# Reviewing a minibinder against a DUF1330 domain-containing protein

The binder covers an alanine-rich helical surface on a DUF1330 domain-containing protein from Sphingomonadaceae, along with the adjoining loop and strand.

Target sequence: MAAYLVGAIDVHDAAGYARYRAAAMPLIAALGDVELVSGDDNPLLFEGEAPANHLFILKFPSLDRARAFMESEDYGRCIPIRHASAHTRYIMAMRGPDEP

Starting binder, 81 residues: SKEEKELEELKKKAINALKMLLPFAGDVDPEEAEKMLKAIENAKSVEELKKIFDEIFDYLEEKYPDPEKQEMIKNFKKILQ

Modelled complex:
């Protein structure tokens, strides 16, 4: 069952966060079956409080695959770069609806 | 055949990678993105596909000289080599 990794991140060092993207996104692409559903640096707020200034959604083939990636050594090397450039409000995974 | 499987796997990897790269690093017009993806789908050999990669990445590296975009483009290029 598909899982959606949802991130809400307050970027305060645009150049540093770009280095994080440059390190992390190729790792995601190399998985071959993970889709960038959306990434937005200025999401439109219709109601409530904005969760962050940058939101992203990644679709994984399963929750276990999302966990495996987030806990991987390769991604782990990216985490200090993210922490140096941004305040991570959350990165969490949720199951999507079952689809054929 | 072994060669046909290798070609299809490389195409699949390339299409997925470009779909991630183009919205964030390249800011490429949707019509140009479609042309790139279609060229990959239509490649008939690994050699032809690698030539298409060279053309795509030469275009992106020339169009987006910003250092942050250059770094992202080069890291994606390594995935497809």
């Amino acid at each position: 069952m598909a899982a959606y990794l949802v991130g809400a991140i307050d970027v305060h060092d645009a150049a540093g966060y770009a280095r994080y993207r440059a390190a992390a996104m190729p790792l995601i692409a190399a998985l071959g079956d993970v889709e960038l559903v959306s990434g937005d640096d200025n999401p439109l707020l219709f109601e409530g409080e904005a969760p962050a200034n940058h939101l992203f959604i990644l679709k994984f083939p399963s929750l276990d695959r999302a966990r495996a990636f987030m806990e991987s050594e390769d991604y782990g090397r990216c985490i200090p770069i993210r922490h140096a450039s941004a305040h991570t409000r959350y990165i969490m995974a949720m199951r999507g609806p079952d689809e054929p | 055949s072994k060669e046909e499987k290798e070609l299809e796997e490389l195409k699949k990897k390339a299409i997925n990678a470009l779909k991630m790269l183009l919205p964030f690093a390249g800011d490429v017009d949707p019509e140009e993105a479609e042309k790139m993806l279609k060229a990959i789908e239509n490649a008939k050999s690994v050699e032809e596909l690698k030539k298409i990669f060279d053309e795509i990445f030469d275009y992106l590296e020339e169009k987006y000289p910003d250092p942050e975009k250059q770094e992202m483009i080069k890291n994606f290029k390594k995935i497809l080599q």

Every structure and outcome here reflects how a prediction model sees the interface, and none was measured in a lab.

The binder's helix 4 lays Glu68, Glu71, Met72, Asn75, Phe76 and Ile79 along the target from Ala15 to Ala29. From binder helix 1, Met20 and Phe24 cover target Met25, Ile28, Ala29 and Leu36, while Asn16 hydrogen-bonds to the backbone of target Val34.

## Helix 4 along the target's helical face

Trial 1 makes E68M and I79T, and predicted binding is unchanged. Binder Glu68 rests on target Ala15 and Ala18, whereas methionine lies against Ala18 and Arg19. Threonine, branched like the isoleucine it replaces, keeps target Pro26 and adds Ala30. Both seem tolerated, but neither is carried forward.

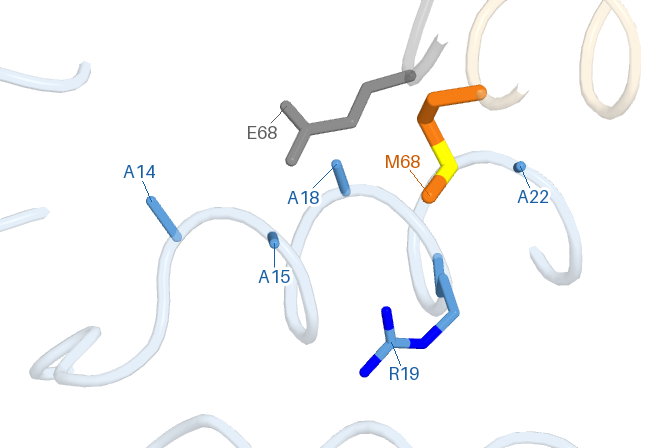
E68M beside target Ala15, Ala18 and Arg19, with the old side chain gray, the new one orange and target residues blue. Dashes in these pictures mark polar contacts in a single prediction; some don't hold up in repeat predictions, and the text doesn't count them.

With E68R, E71L and N75D in trial 2, computed binding goes down. The original residues touch target Ala15, Ala18, Ala22 and Pro26, and binder Asn75 hydrogen-bonds to the Ala22 backbone. The variant cannot be placed reliably, so any explanation is an inference: arginine may be repelled by target Arg19, and aspartate cannot donate a hydrogen bond as asparagine can.

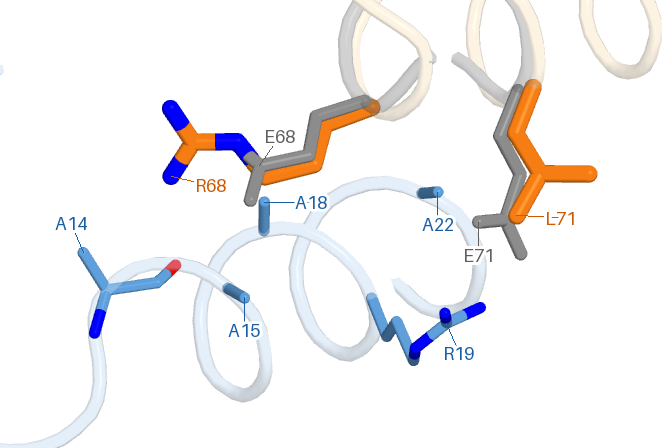
E68R and E71L, overlaid on the earlier design's pose, near target Ala18, Arg19 and Ala22.

Trial 3, E68K with I79Y, comes out behind in the prediction. No dependable arrangement replaces the old contacts with target Ala15, Ala18 and Pro26. A positive charge near target Arg19 is again a suspect, as is an aromatic ring that may be too bulky beside Pro26.

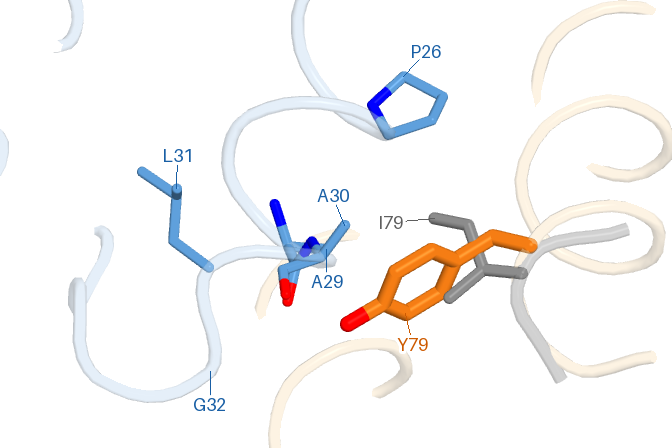
I79Y, overlaid on the earlier design's pose, near target Pro26, Ala29 and Ala30.

Trial 4 combines N75M and I79V, leaving computed binding level. Methionine stays on target Pro26 but gives up the hydrogen bond to Ala22, which binder Glu71 also stops touching. Valine shifts position 79 from target Pro26 to Ala29 and Ala30. The hydrogen bond appears dispensable, at least in this pairing.

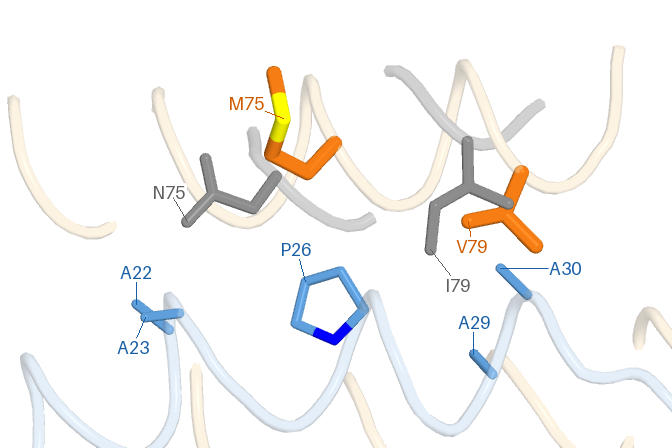
I79V and N75M with target Ala22, Pro26, Ala29 and Ala30.

## The nonpolar patch and its rim

Predicted binding is reduced by the F24K, E71D and I79F substitutions of trial 5. Binder Phe24 originally covers target Met25 and Leu36, while Glu71 and Ile79 meet target Ala22 and Pro26. The variant's placement is uncertain. A charge on the nonpolar patch could be responsible, as could another ring at position 79.

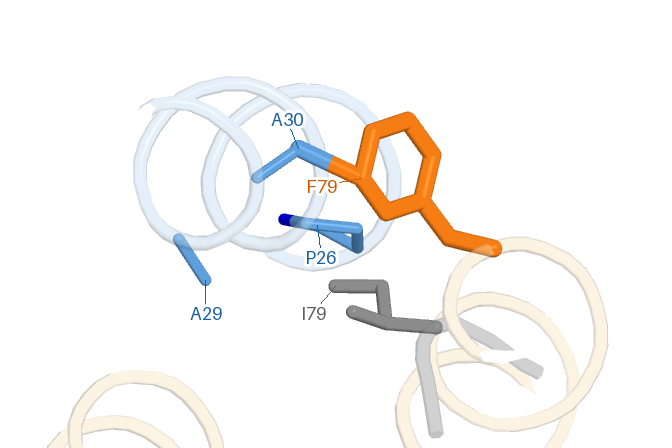
I79F with target Pro26, Ala29 and Ala30.

Trial 6 introduces M20L and E71Q, and predicted binding holds steady. Leucine keeps methionine's contacts with target Ile28, Ala29 and Leu36 and adds Met25, as suits a hydrophobic residue of similar size. Glutamine loses lasting contact with target Ala22, suggesting that position 71 contributes little.

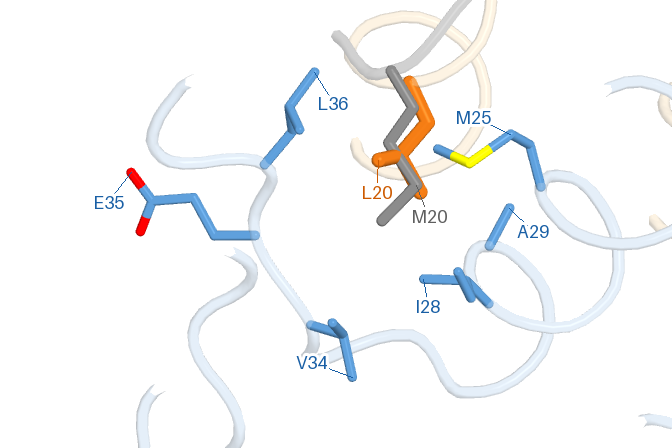
M20L among target Met25, Ile28, Ala29 and Leu36.

E68Q and E71N, in trial 7, come out about even in the prediction. Position 68 trades its packing against target Ala15 and Ala18 for a hydrogen bond to the Ala15 backbone and contact with Arg19. The shorter binder Asn71 only grazes target Ala22. This rim seems to accept neutral polar side chains without rewarding them.

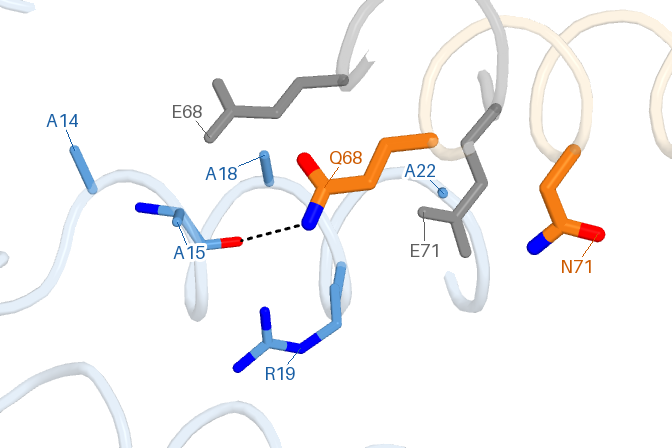
E68Q and E71N with target Ala15, Arg19 and Ala22.

Trial 8 pairs M20Q with F76W, and computed binding goes down. Together the original residues cover target Met25, Pro26, Ile28, Ala29 and Leu36, but the variant yields no trustworthy binding geometry. Burying a polar amide may be costly, or tryptophan may be too large; the trial cannot separate these possibilities.

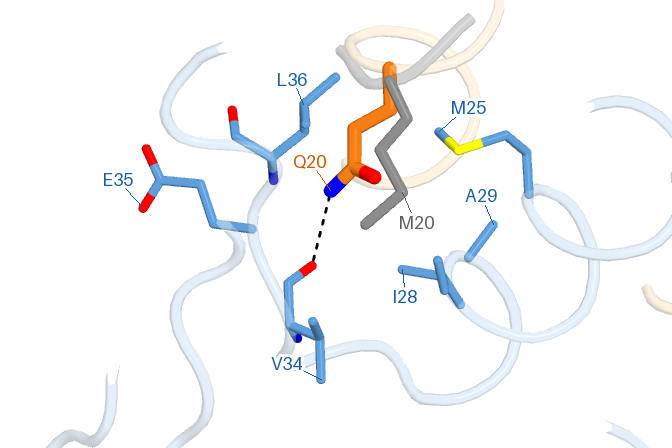
M20Q with target Met25, Ile28, Ala29 and Leu36.

## Around target Ala22 and Met25

In trial 9, N75A and F76M leave predicted binding unchanged. Alanine keeps target Pro26 without the hydrogen bond to Ala22, and methionine keeps Pro26 and Ala29 but loses Met25. Binder Met72 moves from target Arg21 to Met25, perhaps compensating, while binder Glu71 leaves target Ala22.

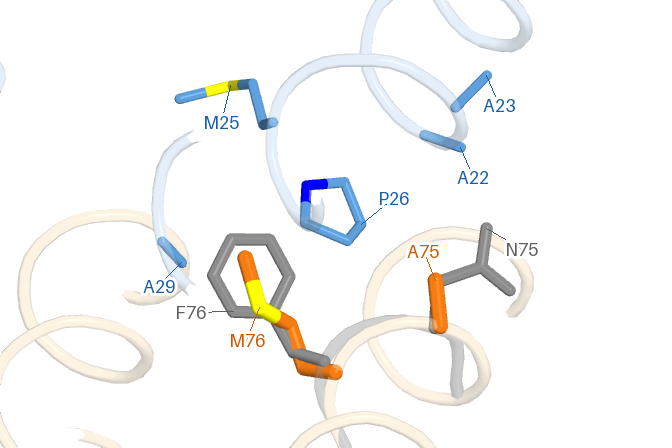
F76M and N75A with target Ala22, Met25, Pro26 and Ala29.

Trial 10 tries M72F and I79V, with no real change in computed binding. Phenylalanine meets target Arg21 and Ala22 just as methionine does, so the ring finds no new partner. Valine retains target Pro26 and adds Ala29 and Ala30. The starting binder remains the best design so far.

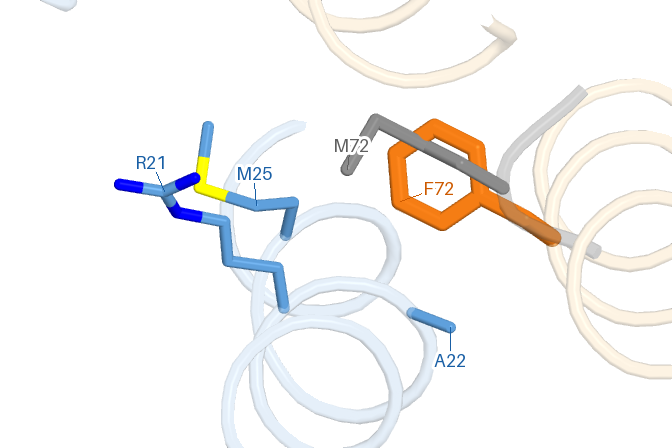
M72F with target Arg21, Ala22 and Met25.

Trial 11 makes K12A and M72L, and predicted binding is improved. Leucine keeps target Ala22 and exchanges Arg21 for Met25, while binder position 12 has no stable target contact before or after. Branched leucine may fit this nonpolar spot more snugly. However, reaching Met25 brings no net gain in trial 9, and helix-favoring alanine could help indirectly. Both substitutions are carried forward.

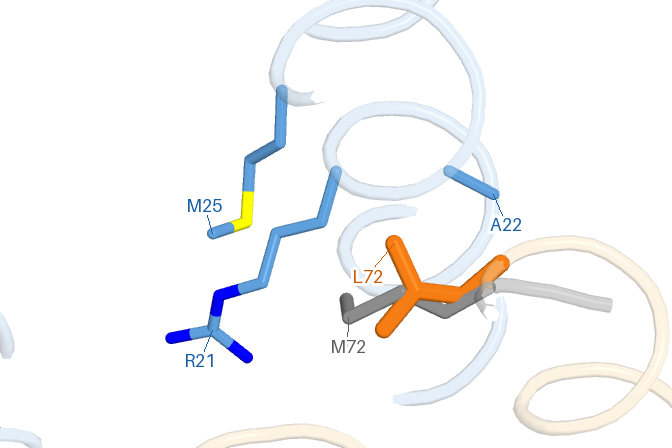
M72L with target Arg21, Ala22 and Met25.

## Helix 1 and the surface around target Ala29

Trial 12 adds M20L and L49V, and computed binding goes up. In the best design so far, binder Met20 touches target Ile28, Ala29 and Glu35; leucine swaps Glu35 for Leu36, a more hydrophobic partner. Binder Ile79 loses a contact with target Ala30, and position 49, in helix 3, stays off the interface. Since M20L gives no gain alongside E71Q in trial 6, the benefit may depend on L49V or on the surrounding sequence. Both substitutions are kept.

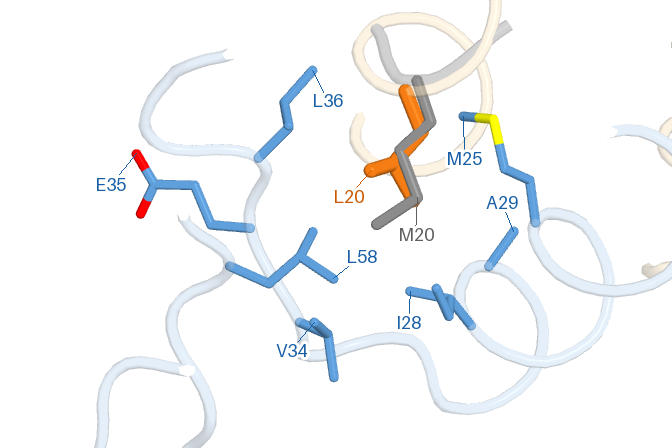
M20L with target Ile28, Ala29, Glu35 and Leu36.

N16S, P23A and F76M put trial 13 ahead in the prediction. Serine gives up the hydrogen bond to target Val34 and rests against Ala29. Binder Ala23 only brushes target Leu36, where proline sits closely, and methionine preserves phenylalanine's contacts with target Met25, Pro26 and Ala29. Binder Ala12 now reaches target Gly32, and binder Leu72 reaches target Pro26. Smaller side chains may let the helices settle closer, though no single substitution can take the credit. All three join the best design so far.

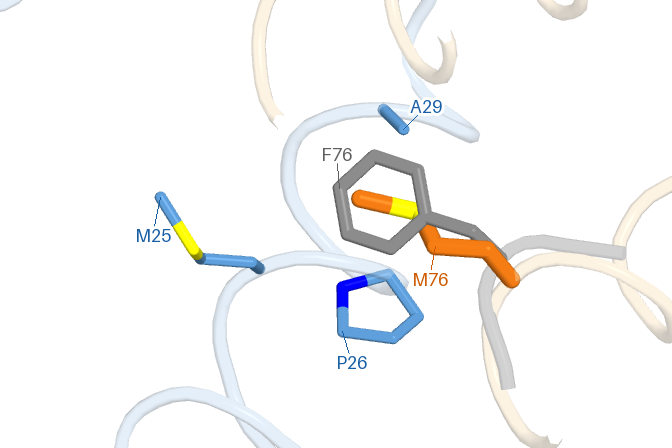
F76M with target Met25, Pro26 and Ala29.

Trial 14 brings S16M, E68Q and M76R, and computed binding goes down sharply. The replaced residues touch target Ala18, Met25, Pro26 and Ala29, and the variant has no reliable placement. E68Q is tolerated in trial 7, so suspicion falls on arginine's charge over the nonpolar patch, or on methionine's bulk at position 16.

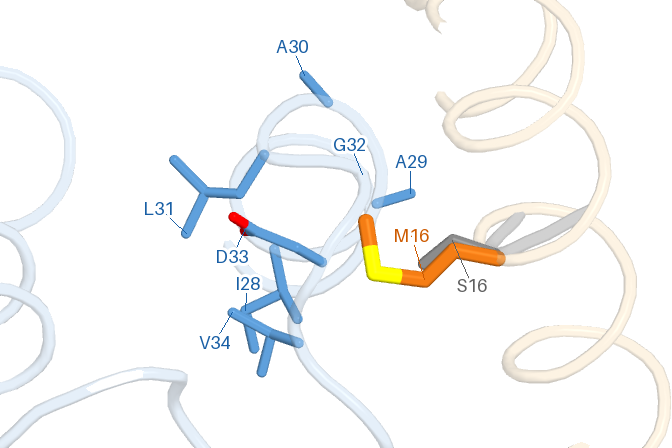
S16M, overlaid on the earlier design's pose, near target Ala29, Gly32 and Val34.

With K5I and K13Q in trial 15, predicted binding is unchanged. Glutamine keeps lysine's contact with target Ala30 and adds a hydrogen bond to its backbone, while binder position 5 makes no lasting contact either way. The new bond may merely replace one with water. Neither substitution is kept.

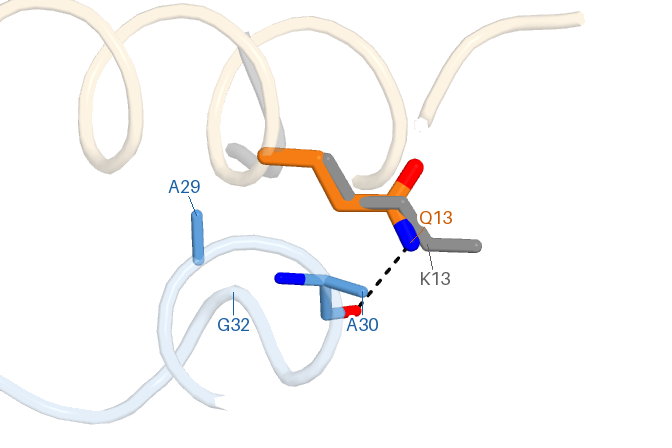
K13Q with target Ala29, Ala30 and Gly32.

Trial 16, K13Q with Y59E, comes out level in the prediction and is not carried forward. Glutamine again adds the hydrogen bond to target Ala30, and binder position 59, in helix 3, engages the target with neither residue. The same result with a different partner suggests that this bond adds little.

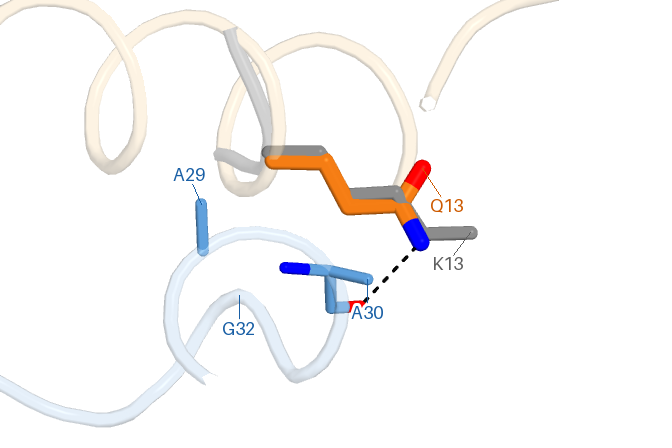
K13Q beside target Ala29, Ala30 and Gly32.

## The whole interface

The best design overall comes from trial 13 and carries K12A, N16S, M20L, P23A, L49V, M72L and F76M. Its predicted binding is greatly improved over the start, and its interface is modelled with confidence.

Final sequence: SKEEKELEELKAKAISALKLLLAFAGDVDPEEAEKMLKAIENAKSVEEVKKIFDEIFDYLEEKYPDPEKQELIKNMKKILQ

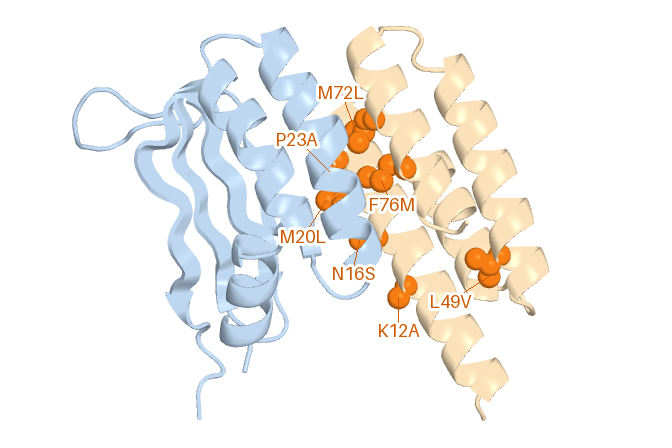
The final complex, with the target pale blue, the binder pale orange and side chains that differ from the start as orange spheres.

The predictions favor medium-sized hydrophobic side chains over target Ala22, Met25, Pro26, Ile28, Ala29 and Leu36. Binder Leu20, Leu72, Met76 and Ile79 carry this packing, with valine or threonine also tolerated at 79, while Phe24 lies against target Arg21. Small residues at binder positions 12, 16 and 23 accompany the gains. Positions 13, 68, 71 and 75 accept several neutral replacements, and hydrogen bonds to the target backbone bring no evident advantage.

The predictions disfavor variants with a positive charge at binder position 68, polar or charged residues at 20, 24 or 76, tryptophan at 76, or an aromatic ring at 79. Aspartate at 75 and methionine at 16 also deserve caution. Each of these appears only alongside other substitutions, so individual blame remains an inference.